The target was an ASCH domain-containing protein from Alphaproteobacteria.

Target sequence: MVPRLFPGIVAGRKTSTIRWREGPIVPGLLRYVCDGDPALRTIVRVIRVTTMLLRAAAAFLGRAADWPDAVLLDGMREHYPAITLDDAVEIVEHLTPMETEAQQHEPSTVS

Starting nanobody, numbered sequentially along the chain: QVQLQESGGGLVQPGGSLRLSCAASGTISSGYAMGWYRQAPGKERELVASILPGGIINYAESVEGRFTISRDNVKNTLYLQMNSLKPEDTAMYYCRDEKYDSWGQGTQVTVSS

Co-folded model of the target and the binder:
Amino acid sequence: MVPRLFPGIVAGRKTSTIRWREGPIVPGLLRYVCDGDPALRTIVRVIRVTTMLLRAAAAFLGRAADWPDAVLLDGMREHYPAITLDDAVEIVEHLTPMETEAQQHEPSTVS
Amino acid sequence: QVQLQESGGGLVQPGGSLRLSCAASGTISSGYAMGWYRQAPGKERELVASILPGGIINYAESVEGRFTISRDNVKNTLYLQMNSLKPEDTAMYYCRDEKYDSWGQGTQVTVSS
């Protein structure tokens, strides 16, 4: 993971990511490692992975007011220059690191 | 293109350990995911563990805490260390390279008392 994005994951400010053509992720543990500093790592639990067209992602994430199509597309193109609103993306939703650690003491409940 | 060959499977008692290897005969791309899948008789092939771009590692819930995926880019080899094996882990294990949509031939893991 690039150093710019790592603090948001660790702090729990970022609990979803939109991925395009980067390979499968399944519910379970997911370990982020910071590029350039492999001692910086965090573990989160993936609870759901949902495939949809990029144009649907803002509404799905409850960000429609903040992410009109142009804003969403411009943001995605910083990482994926060729992406379009009609491309299928994977929305990966996960617990915060703190929530992940707390859940280790109880059976997993998926909803 | 790449050809993949799995090895390291075998018969082991519950609680035992095995280390699977996946040797690649060709160039492995570090920009694409690689992973281990398994298929038990009568079941669909399922993802067990993967290494994704950006140093991301994902484990399926059924193996978390027991299995460790790693990659040696110098040797072009993907590994799966399997500890605390259970009868439910009995399956054919496959290595996959997502860039080339390539699979290995598989290596059998049997966990039986």

All structures and binding effects described here were computed, not observed.

## Variant 1: L52T

L52T, in the binder's CDR2, yielded a much looser predicted binder. The leucine had packed against target I25, whereas the threonine variant could not be placed reliably on the target. A shorter, more polar side chain probably could not maintain that hydrophobic contact.

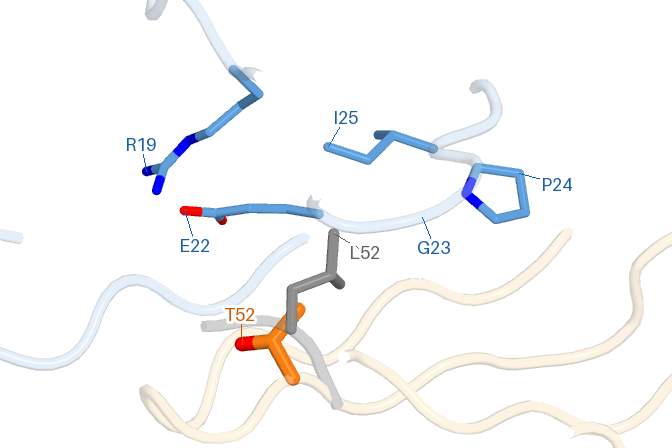
L52T near target R19, E22 and I25, with the old side chain in gray, the new one in orange and target residues in blue. Dashes in these pictures mark polar contacts in a single prediction; the text goes by what most predictions agree on, which may be fewer bonds.

## Variant 2: L52N

L52N was a large predicted setback, again leaving no trustworthy model of the complex. Asparagine is close to leucine in size, which suggested that the contact with target I25 depended on nonpolar character as well as bulk.

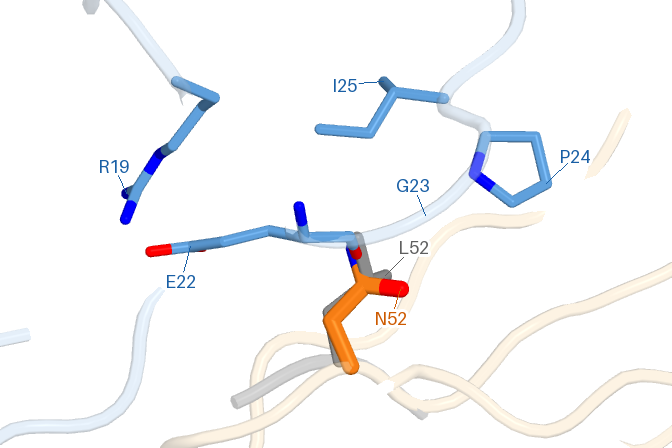
L52N near target R19, E22 and I25.

## Variant 3: I56N

The I56N change in CDR2 seemed to help predicted binding. Isoleucine had rested against target L30 and Y32. Asparagine kept the Y32 contact and hydrogen-bonded to the backbone of target V33. Satisfying a polar group on this target strand apparently outweighed the lost packing, and the variant became the working design.

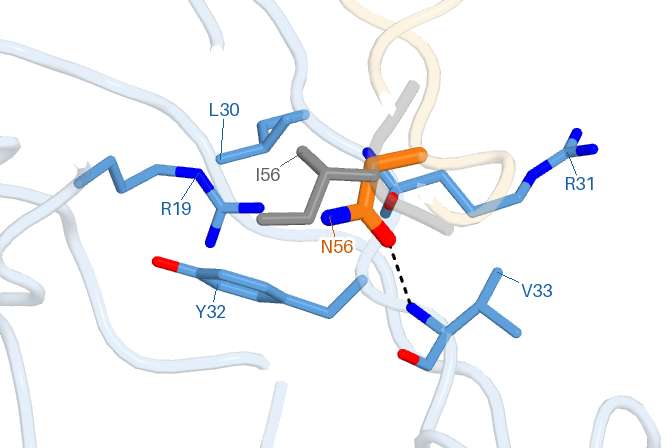
I56N beside target L30, Y32 and V33.

## Variant 4: S50F and P53L

With S50F and P53L in CDR2, affinity was expected to decrease. Serine had only grazed target P24, and phenylalanine packed against it. Leucine kept proline's contact with target E22 and added a backbone hydrogen bond to it, while binder L52 reached target G23. These gains did not explain the decline, and neither substitution could be blamed individually.

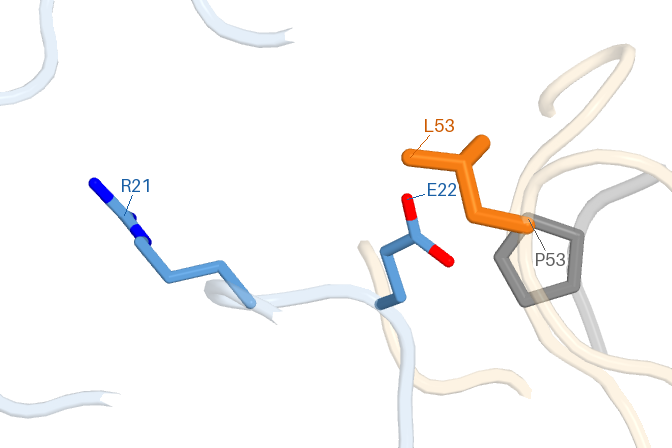
P53L beside target R21 and E22.

## Variant 5: N58Y

N58Y, also in CDR2, gave a far weaker predicted binder, with no dependable docking position. Asparagine had lain against target I25 and hydrogen-bonded to the backbone of target V26 and L29. A bulky aromatic ring probably could not reproduce the bonding of that compact amide.

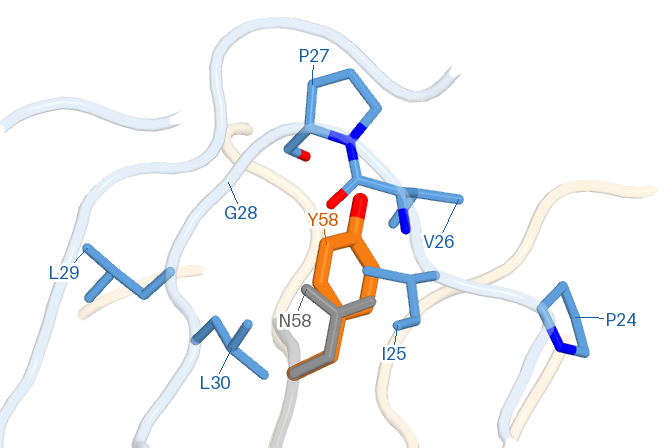
N58Y laid onto the earlier design's pose, near target I25, V26 and L29.

## Variant 6: G31A and Y59F

G31A in CDR1 and Y59F in CDR2 amounted to a neutral change in the prediction. Glycine had brushed target R21, and alanine made no lasting contact. Phenylalanine preserved tyrosine's backbone hydrogen bond to target L29, an interaction that needs no side-chain hydroxyl. The pair was not kept.

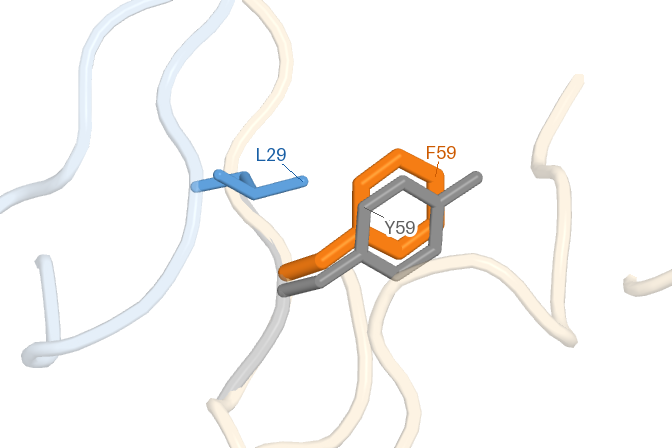
Y59F beside target L29.

## Variant 7: N56R and N58L

The combination of N56R and N58L seemed to hurt badly, and no convincing complex was predicted. It removed the amides that had bonded to the target backbone, at V33 for binder N56 and at V26 and L29 for binder N58. Leucine has no side-chain hydrogen-bonding groups, and arginine is much longer than asparagine. The result fitted a need for N58, although the two effects were not separated.

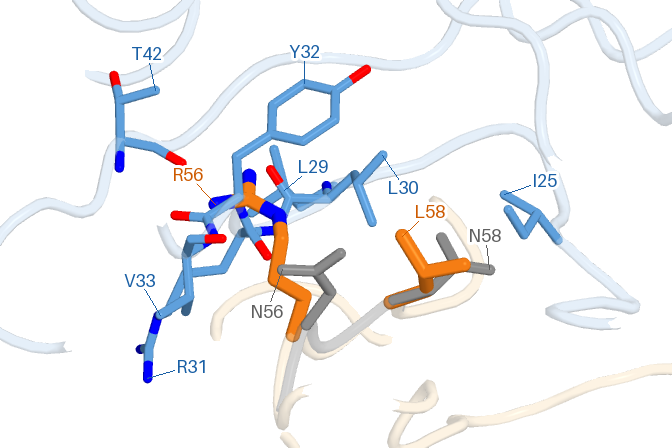
N56R and N58L laid onto the earlier design's pose, near target I25, L29, Y32 and V33.

## Variant 8: I57Y

With I57Y in CDR2, predicted affinity fell. Both isoleucine and tyrosine packed on target R31 and formed a backbone hydrogen bond with it, so the contacts left the loss unexplained.

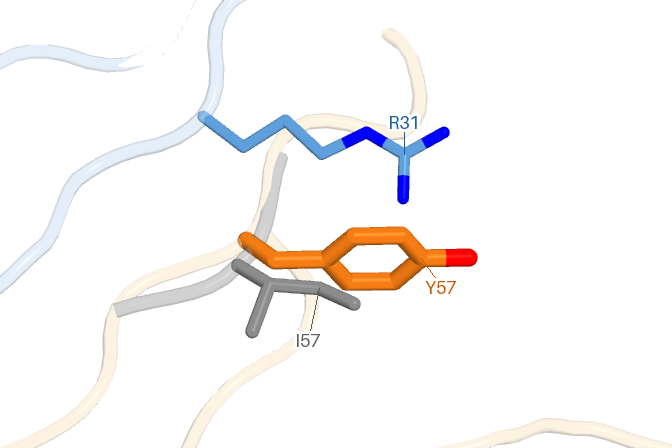
I57Y beside target R31.

## Variant 9: G54Y

G54Y in CDR2 yielded a predicted binder about equivalent to the working design. Glycine had only skimmed target V33, while tyrosine leaned against target E22. There appeared to be room for a ring but little reward for it, and glycine was retained.

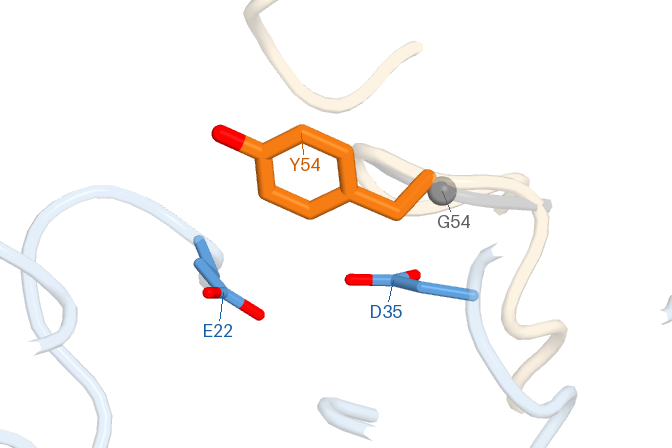
G54Y near target E22 and D35.

## Variant 10: A33S and G54D

A33S in CDR1 together with G54D was a predicted improvement. Alanine had made only slight contact with target E22 and G23, whereas serine bonded to the E22 backbone through both its own backbone and its hydroxyl. Aspartate replaced glycine's faint contact with a salt bridge to target R19, plus packing and a backbone hydrogen bond with target M1.

Elsewhere, binder Y32 packed on and hydrogen-bonded to target R21, and binder Y37 met target P24. Better polar pairing plausibly drove the gain, though neither substitution was tested alone. Both entered the working design.

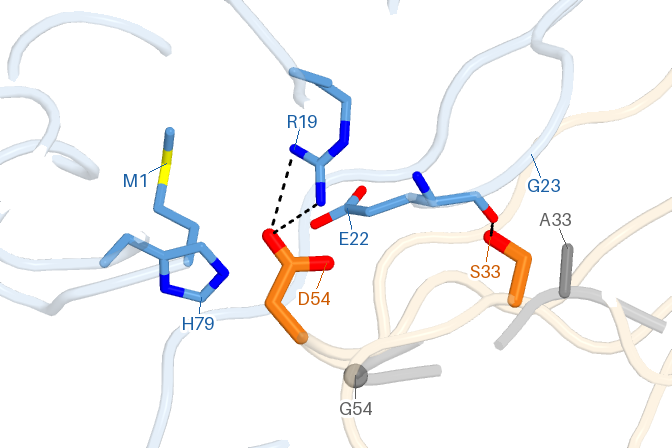
A33S and G54D near target M1, R19, E22 and G23.

## Variant 11: L52N

On this new background, the L52N change seemed to hurt predicted binding severely. Leucine had packed on target R19 and I25, and asparagine gave up both for a hydrogen bond to target E22. Binder D54 now lay near the like-charged target D35, binder Y32 lost target R21, and binder S33 lost its backbone bond to target E22. The new polar contact appeared to be a poor trade for nonpolar packing.

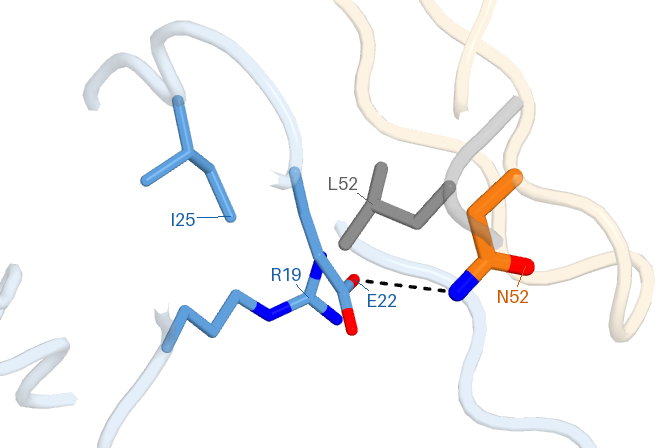
L52N among target R19, E22 and I25.

## Variant 12: L52M

With L52M, affinity was expected to stay about the same. Methionine kept the contact with target I25 and exchanged target R19 for L30. The backbone bond from binder S33 to target E22 disappeared, and binder D54 came near that glutamate, without a net penalty. A long hydrophobic side chain apparently sufficed, but leucine stayed in the working design.

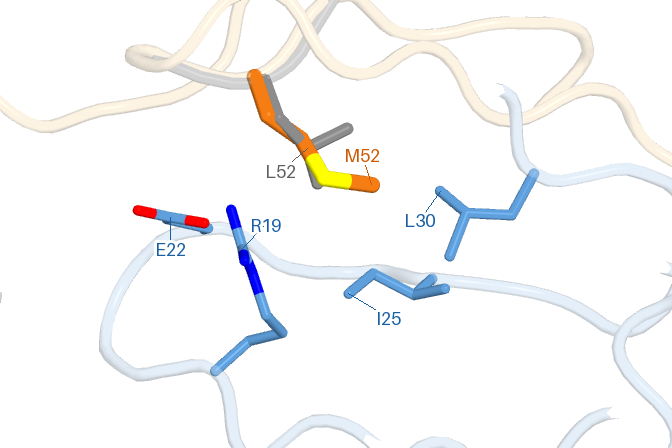
L52M among target R19, I25 and L30.

## Variant 13: L52T

L52T, applied to the current working design, produced a much looser predicted binder. Threonine touched target E22 instead of R19 and I25. Binder P53 lost its contact with target E22, and binder D54 again approached target D35. A new salt bridge between binder E61 and target R45 did not rescue the variant. Across the substitutions at position 52, keeping hydrophobic contact with target I25 seemed to matter most.

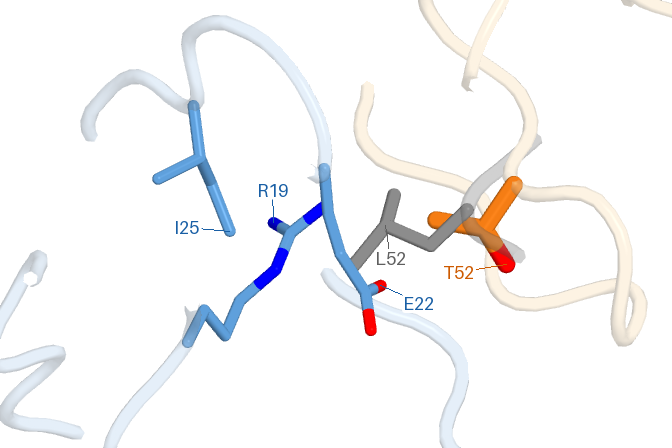
L52T among target R19, E22 and I25.

## Variant 14: S33D and D54F

S33D with D54F was a predicted setback. Aspartate 33 bonded to the backbone of target G23 but lost serine's bonds to target E22, and packed against that like-charged residue. Phenylalanine lay against target D35 and H79, giving up M1 and the R19 salt bridge. Binder Y32 and Y37 also lost their contacts. Poorer charge matching was a plausible cause, but either substitution could have been responsible.

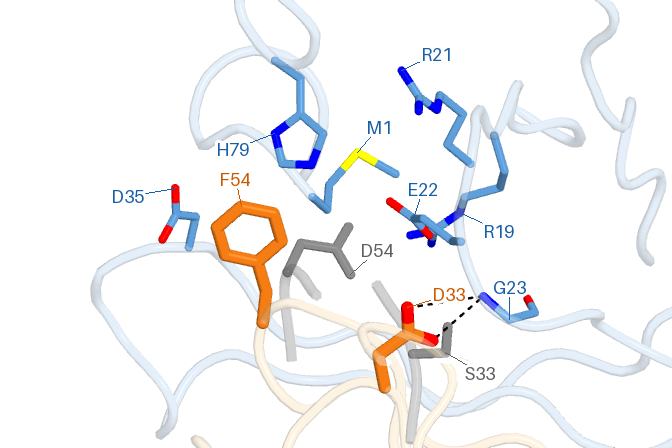
S33D and D54F near target R19, E22, G23, D35 and H79.

## Variant 15: E98W

The E98W change in CDR3 seemed to weaken predicted binding. Glutamate had packed on target G23, and tryptophan covered P24 as well. Binder E61 gained a salt bridge to target R45, but binder Y32 lost target R21 and binder S33 lost its backbone bond to target E22. The large ring may have disturbed the fit against this loop, though the contacts did not settle the cause.

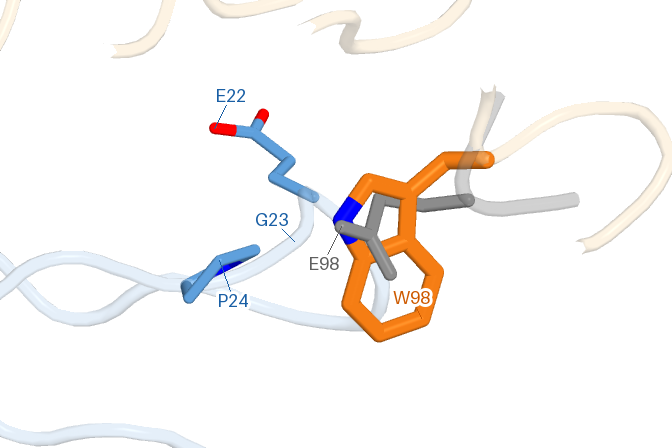
E98W beside target G23 and P24.

## Variant 16: P53S

With P53S, affinity was predicted to increase. Proline had simply packed against target E22. Serine hydrogen-bonded to that glutamate through its backbone, while its hydroxyl bonded to target E22 and H79. Binder S33 and L52 also packed on target E22.

The variant improved even though binder Y32 lost target R21 and binder S33 lost its backbone bond, suggesting that those contacts were dispensable. Unlike proline, serine has a backbone NH, and unlike the leucine tried earlier, it has a hydroxyl. That combination probably suited this polar site, and the substitution was kept.

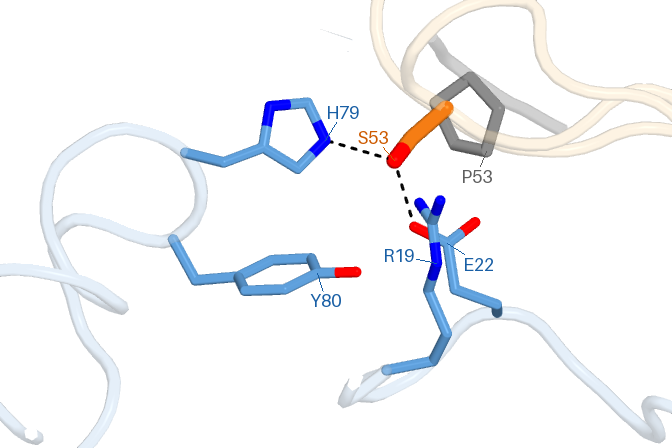
P53S near target E22 and H79.

## What the predictions favored

The best design carried A33S, P53S, G54D and I56N. It was predicted to bind far better than the starting nanobody, with a confidently modelled interface.

Final sequence: QVQLQESGGGLVQPGGSLRLSCAASGTISSGYSMGWYRQAPGKERELVASILSDGNINYAESVEGRFTISRDNVKNTLYLQMNSLKPEDTAMYYCRDEKYDSWGQGTQVTVSS

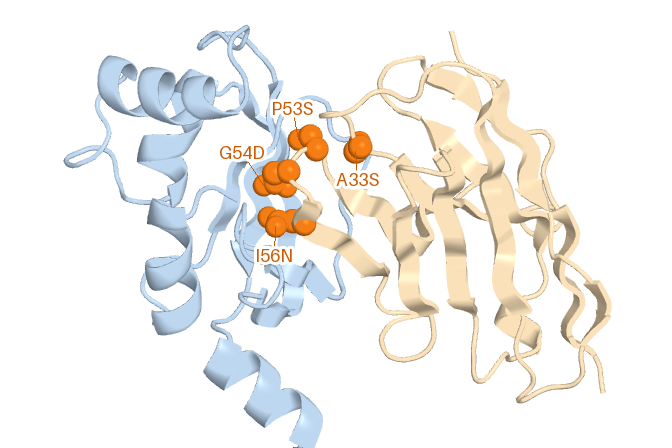
The final complex, with the target in pale blue, the binder in pale orange and side chains that differ from the start as orange spheres.

CDR2 carried most of the interface. The predictions favored a long hydrophobic side chain at binder position 52, leucine or methionine, against target I25. They favored asparagines at 56 and 58, bonding to the target backbone at V33 and at V26 and L29, respectively. Binder I57 and Y59 paired backbone to backbone with target R31 and L29. In the framework, binder Y37 and L47 covered target P24 and V26, and binder E64 formed a salt bridge with target R45.

Around target E22 and H79, the models preferred small hydrogen-bonding side chains: serine at binder position 53 and, as a jointly tested pair, serine at 33 with aspartate at 54 facing target R19.

The predictions argued most strongly against threonine or asparagine at binder position 52 and against replacing N58. They also disfavored large aromatics at 57 and 98, and the pairs S50F with P53L and S33D with D54F. No added aromatic ring improved predicted binding, whereas every gain came with new hydrogen bonds from small polar side chains.